The target is a cyclic phosphodiesterase-like protein from Balneolaceae.

Target sequence: MEKPVTYSLWLEPTGDVAYKLQQRIKDLSKKHDTPVFSPHVTLLGGLTASKTELVALTNTLVSSAPPFDLTLTKAGYRNTYYQSLFIHVAQNEGLTNLHSNACRLFDCPDEYKNEYMPHLSLLYGDLSQQQKERILNKIGREFYIQFVAKKVVLLQTDGKPKEWKKIHTAMFKEK

Starting minibinder sequence: LVRKFLEFAAQQGARPAEESEAAFRKFAAKLEALGDRVSLSQLSDYAFEAWSRMTREDQKIFAKFAFKEFGLNLYQH

The two are predicted to dock like this:
Amino acid sequence: MEKPVTYSLWLEPTGDVAYKLQQRIKDLSKKHDTPVFSPHVTLLGGLTASKTELVALTNTLVSSAPPFDLTLTKAGYRNTYYQSLFIHVAQNEGLTNLHSNACRLFDCPDEYKNEYMPHLSLLYGDLSQQQKERILNKIGREFYIQFVAKKVVLLQTDGKPKEWKKIHTAMFKEK
Amino acid sequence: LVRKFLEFAAQQGARPAEESEAAFRKFAAKLEALGDRVSLSQLSDYAFEAWSRMTREDQKIFAKFAFKEFGLNLYQH
């Protein structure tokens, strides 16, 4: 059976913040032999509608909101591959509202509105809890990394991270 | 595992479509074949594969099941 194409919506840091986060991801990837990926906060993933429809919906999503600030604060980890080791995004009304709107526009389950856990991944993988704790002992557990979310990026996120492709970028409107 | 999913769907007031159940059965068979040797990468890959082949309504049910059963958040990839 041919595999359906899957898409995701990302918020990306820019400038010096993006550069520094990218270096951290690359360093961890090299040390632990794990995939390299671009720094991002996933707004919504697992989208399976047509590319044309998703591009149009992405443009609609950004048309109603201005840019907003994001702050990365506390380290966290889970025992899953794509949420392995990460930094939490501090509580943010702009992000909460954007995620809620995305769920409505892209027809995703409402129950995930309260379960949305925004984060920026540092590493994907099968590392043990002990290995993750050792990493955090070296890099710290509390952060203050701030950037402006100016755009939403639509990506094709099939297969492994090296195969992921940016499809479309939509800019938030100024007030 | 299949019975567990069907019971979960029933608790949600739903009966999965034929193609969604077929996708789940294939997912379950892959996990059974690997047993305790399933890596996090394999679990994620197999779950997304199954999910991508389900109806939109059943995708919502499976996403809840996957989060409860495996801690996988299919909407936060």

All structures and outcomes here are computed predictions rather than measurements, and real binding may differ.

What is the predicted net effect on binding when the starting design takes the substitution Leu40→Tyr? A net loss. Leu40, in the binder's third helix, rests against target Asn79, Thr80, Tyr81 and Asp126, and its backbone hydrogen-bonds to that aspartate. With tyrosine, the binder cannot be placed reliably, perhaps because the larger, more polar ring fits these loops poorly. The start remains the working design.

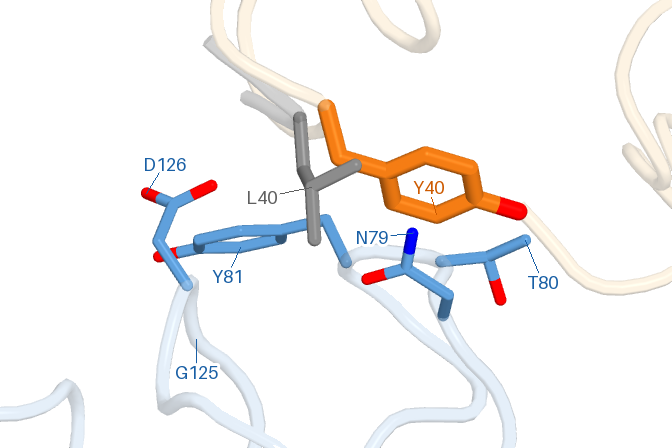
Leu40→Tyr overlaid on the earlier pose, with the old side chain gray, the new one orange, and target Asn79, Thr80, Tyr81, Gly125 and Asp126 blue. Here and below, any dashes link polar atoms that lie close in one sampled model; the description keeps to bonds found in a majority of the models.

Does Leu74→Ser raise predicted binding? It doesn't; it lowers it. Leu74 sits in the binder's C-terminal loop and only grazes target Gly45 and Gly46, yet the serine variant has no dependable bound position. Such faint contacts do not explain the loss, though leucine may help the loop hold its shape.

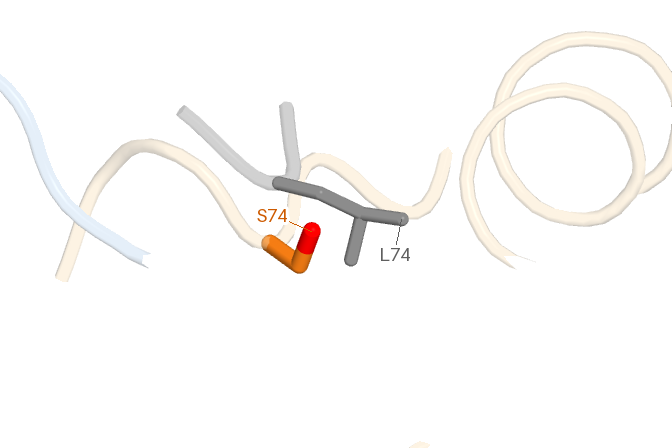
Leu74→Ser, with no target residue near enough to be drawn.

Is the Gly71→Tyr variant expected to retain, exceed or fall short of the working design's binding? It falls short. Binder Gly71 lies in the same loop, just brushing target Thr80, and with tyrosine the docking becomes uncertain. Glycine takes little room and allows unusual backbone angles, either of which could matter here.

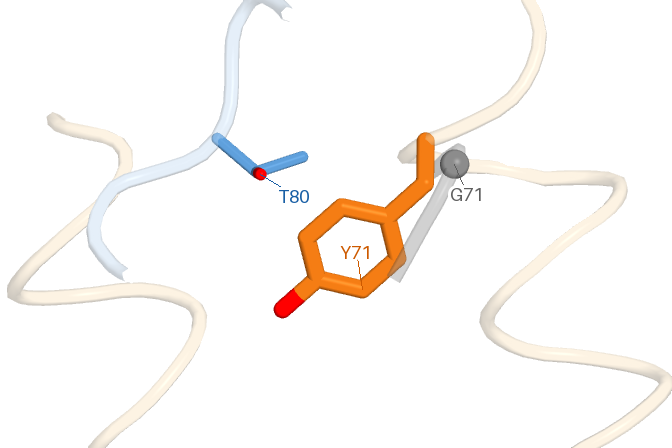
Gly71→Tyr overlaid on the earlier pose, beside target Thr80.

Is the Ser39→Asn variant a predicted improvement over the working design? No, it's a step backward. Binder Ser39, just before the third helix, makes only glancing contact with target Asp126, and the variant yields no trustworthy complex. Serine in such a spot often caps a helix, so a change in local geometry is one possible cause.

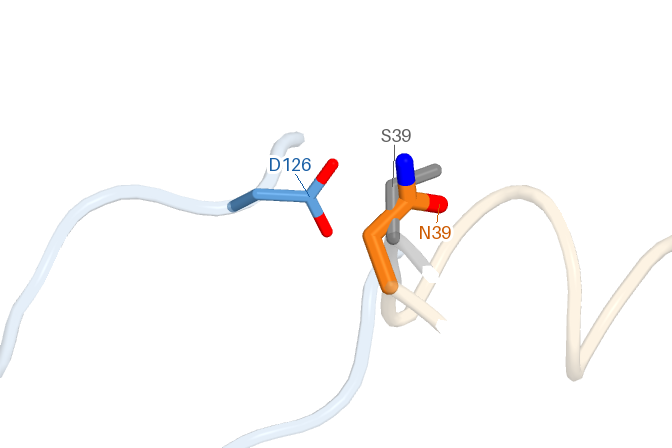
Ser39→Asn beside target Asp126.

Which is predicted to bind more tightly, the His77→Arg variant or the working design? The variant. Histidine, the binder's last residue, lies against target Tyr82. Arginine keeps that contact, hydrogen-bonds to the backbone of target Thr157 and bonds through its own backbone to target Thr42. Next door, binder Gln76 trades packing against target Met117 for Thr42. The flexible side chain may let the chain end seat better, and Arg77 joins the working design.

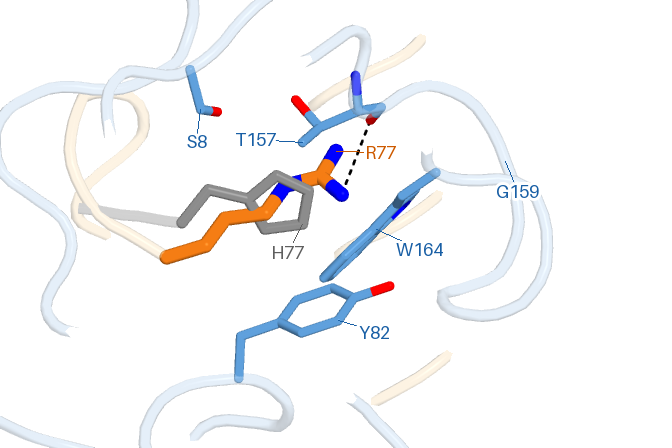
His77→Arg among target Ser8, Tyr82, Thr157, Gly159 and Trp164.

What net effect does Leu74→Tyr have on modelled binding? A loss. In the working design, Leu74 merely skims target Gly45, Gly46 and Tyr112, while the variant settles into no convincing pose. Since both a small polar residue and a large aromatic one fare worse, the loop may depend on leucine's size and shape.

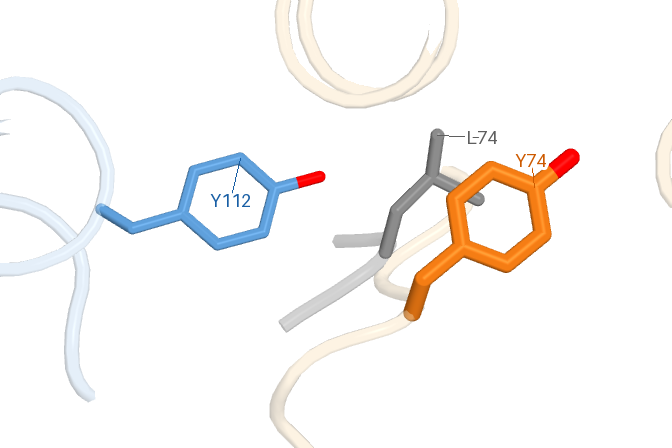
Leu74→Tyr near target Tyr112.

Is Arg77→Tyr expected to raise binding? No, it is expected to lower it. Tyrosine keeps the contacts with target Thr42 and Tyr82, still forms a hydrogen bond with target Thr157, and adds packing against target Trp164. These contacts do not account for the decline, although a rigid ring may be harder to accommodate. Arg77 stays.

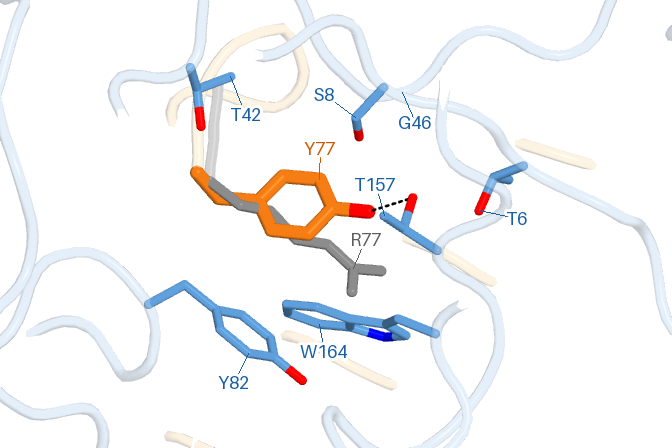
Arg77→Tyr with target residues including Thr42, Tyr82, Thr157 and Trp164.

Does the Gln76→Met variant match, exceed or fall short of the working design's computed binding? It falls short. Binder Gln76 nestles against target Thr42, Tyr116 and His119, with hydrogen bonds to target Gln83 and the backbone of Met117. Methionine keeps only the Thr42 and Tyr116 contacts. Binder Arg77 gains backbone bonds to target Ser8 and Trp10, but these apparently cannot make up for losing glutamine's polar amide.

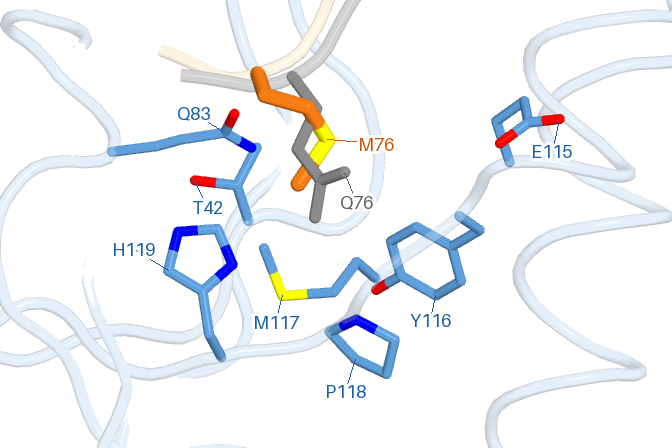
Gln76→Met with target residues including Thr42, Gln83, Tyr116, Met117 and His119.

Is Ser52→Lys an improvement for predicted binding? Yes, it is. Serine, in the binder's third helix, touches only target Pro4. Lysine adds a hydrogen bond to that proline's backbone, packing against target Thr6 and a salt bridge with target Asp158. Its reach plausibly helps, even though binder Arg53 now sits near the similarly charged target Lys3. Lys52 is carried forward.

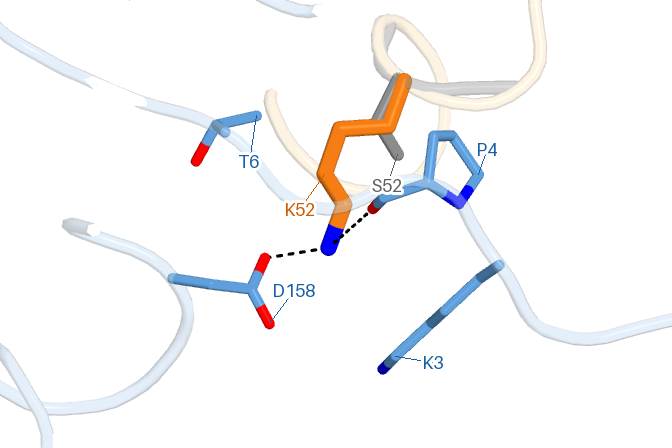
Ser52→Lys among target Lys3, Pro4, Thr6 and Asp158.

Between the Arg56→Glu variant and the working design, which is modelled as the tighter binder? The working design. Arg56, in the binder's fourth helix, forms a salt bridge with target Asp107, whereas glutamate puts two negative charges together. Repulsion is the likely cause, though contacts also shift elsewhere, with binder Gln76 losing its hold on target Tyr116 and Met117.

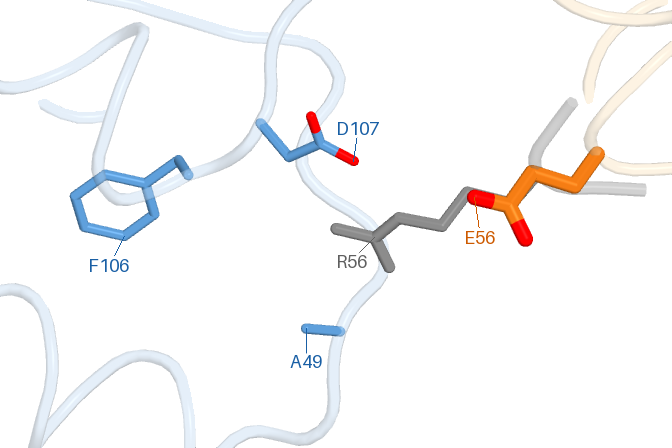
Arg56→Glu near target Ala49, Phe106 and Asp107.

What is the expected net effect on binding of Lys52→Asn? Essentially none. Asparagine still touches target Pro4 but gives up the backbone hydrogen bond, the contact with target Thr6 and the salt bridge to target Asp158. That bridge therefore seems dispensable, or is offset by new contacts such as binder Phe48 against target Tyr82. The working design keeps lysine.

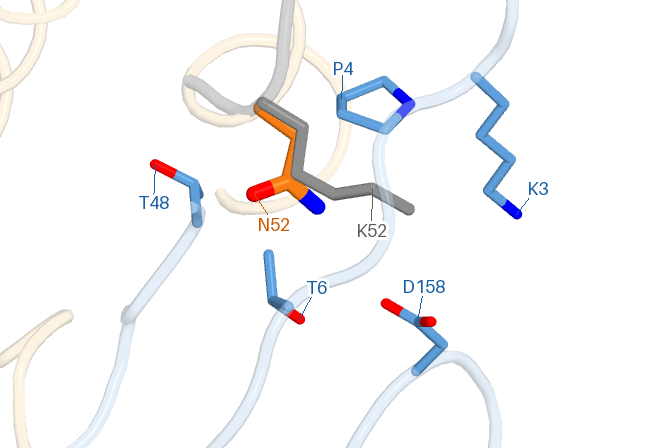
Lys52→Asn among target Lys3, Pro4, Thr6, Thr48 and Asp158.

Does Ser41→Glu raise computed binding? It does. Like serine, glutamate at this third-helix position leans on target Tyr81 and bonds through its backbone to target Asp126. It also reaches target Lys160 to form a salt bridge. This appears to outweigh both the nearby negative charge of Asp126 and a lost bridge between binder Glu49 and target Lys3. Glu41 enters the working design.

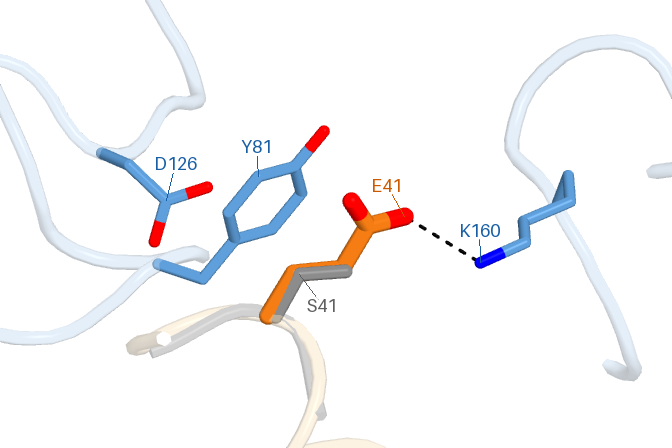
Ser41→Glu with target Tyr81, Asp126 and Lys160.

Is the Lys64→Tyr variant predicted to retain, exceed or fall short of the working design's binding? It retains it. Lys64, in the binder's fourth helix, contacts target Tyr112 and forms a salt bridge with target Glu111. Tyrosine keeps the Tyr112 contacts and loses Glu111, while binder Trp51 picks up target Thr48. The charge pair seems inessential, but with no gain, Lys64 stays.

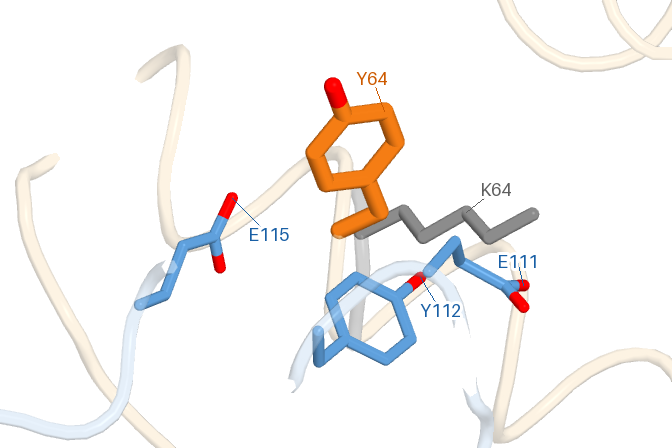
Lys64→Tyr beside target Glu111, Tyr112 and Glu115.

Does Trp51→Tyr improve on the working design's modelled binding? Yes, it's an improvement. Both rings reach from the binder's third helix to target Gly46, but tyrosine also hydrogen-bonds to that glycine's backbone. Nearby, binder Gln59 gains a bond to target Thr48, and binder Arg56 one to the backbone of target Asp107. The smaller, hydroxyl-bearing ring may permit a better fit, despite binder Glu57 approaching the like charge of Asp107. Tyr51 is adopted.

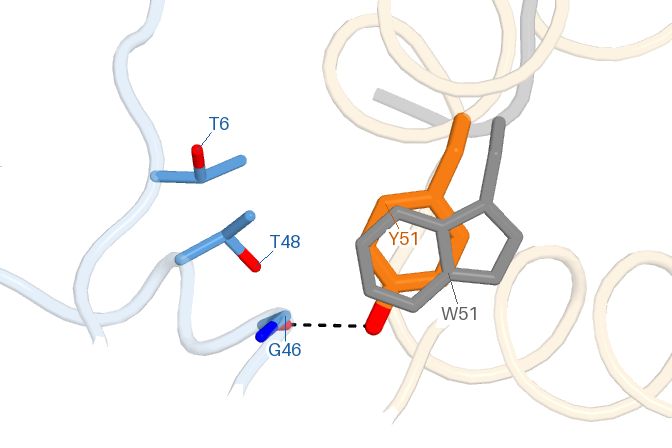
Trp51→Tyr near target Thr6, Gly46 and Thr48.

Which is expected to hold the target more tightly, the Phe67→Asp variant or the working design? Neither; they look equivalent. Phe67, in the binder's fourth helix, lies against target Glu115, and aspartate replaces that packing with neighboring negative charges. A new hydrogen bond from binder Asp45 to target Tyr82 may compensate, or the position may simply matter little. Phe67 remains.

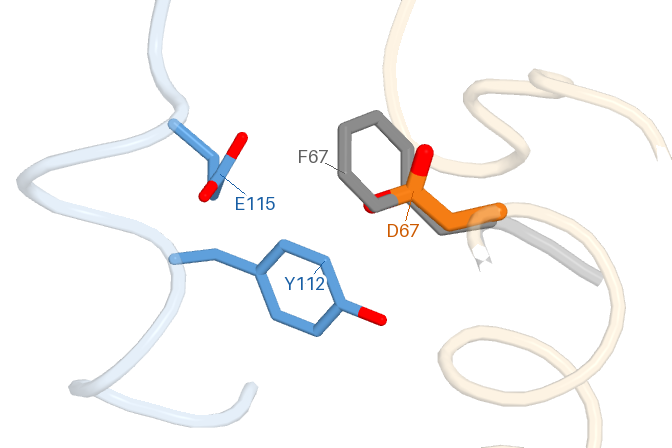
Phe67→Asp beside target Tyr112 and Glu115.

What is the net effect of Arg77→Ile on predicted binding? No appreciable change. Both side chains sit against target Tyr82 and Trp164. Isoleucine loses the bond to target Thr157, and its backbone bonds to target Ser8 instead of Thr42. Positive charge thus seems unnecessary, and the weaker predictions for histidine and tyrosine suggest a preference for non-aromatic side chains. Arg77 is kept.

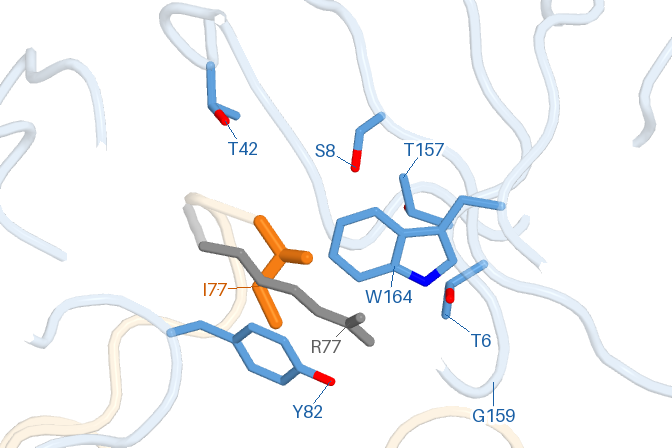
Arg77→Ile with target residues including Ser8, Thr42, Tyr82, Thr157 and Trp164.

The best design overall combines Ser41→Glu, Trp51→Tyr, Ser52→Lys and His77→Arg. In the predictions it ranks far above the start and has a confidently modelled interface.

Final sequence: LVRKFLEFAAQQGARPAEESEAAFRKFAAKLEALGDRVSLEQLSDYAFEAYKRMTREDQKIFAKFAFKEFGLNLYQR

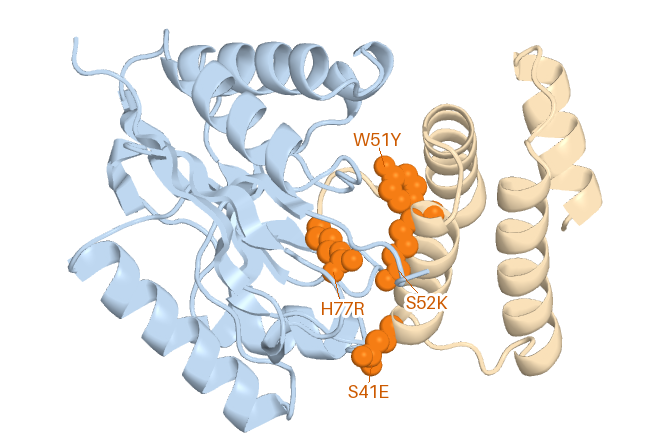
The whole final complex, with the target pale blue, the binder pale orange and the side chains that differ from the start as orange spheres.

The predictions favor a binder that engages this target with two helices and a terminal loop. On the third helix, they favor leucine at 40 against target residues 79 to 81, glutamate at 41 within reach of target Lys160, and tyrosine at 51 to bond with the backbone of target Gly46. At binder position 52, lysine outperforms serine, and asparagine does about as well as lysine. On the fourth helix, arginine at 56 suits target Asp107, while position 64 tolerates tyrosine and 67 tolerates aspartate.

In the binder's loop, the predictions favor glutamine at 76 for its hydrogen bonding, and arginine or isoleucine at 77 against target Tyr82 and Trp164. Binder Tyr75, which pairs backbone to backbone with target Gly45, and binder Lys60, which bridges to target Asp107, also belong to the modelled interface but are untested. The binder substitutions to avoid are a negative charge at 56, methionine at 76, an aromatic ring at 77 and tyrosine at 40. Binder Ser39, Gly71 and Leu74 are also best preserved: they hardly contact the target, yet every replacement tried leaves the predicted complex uncertain.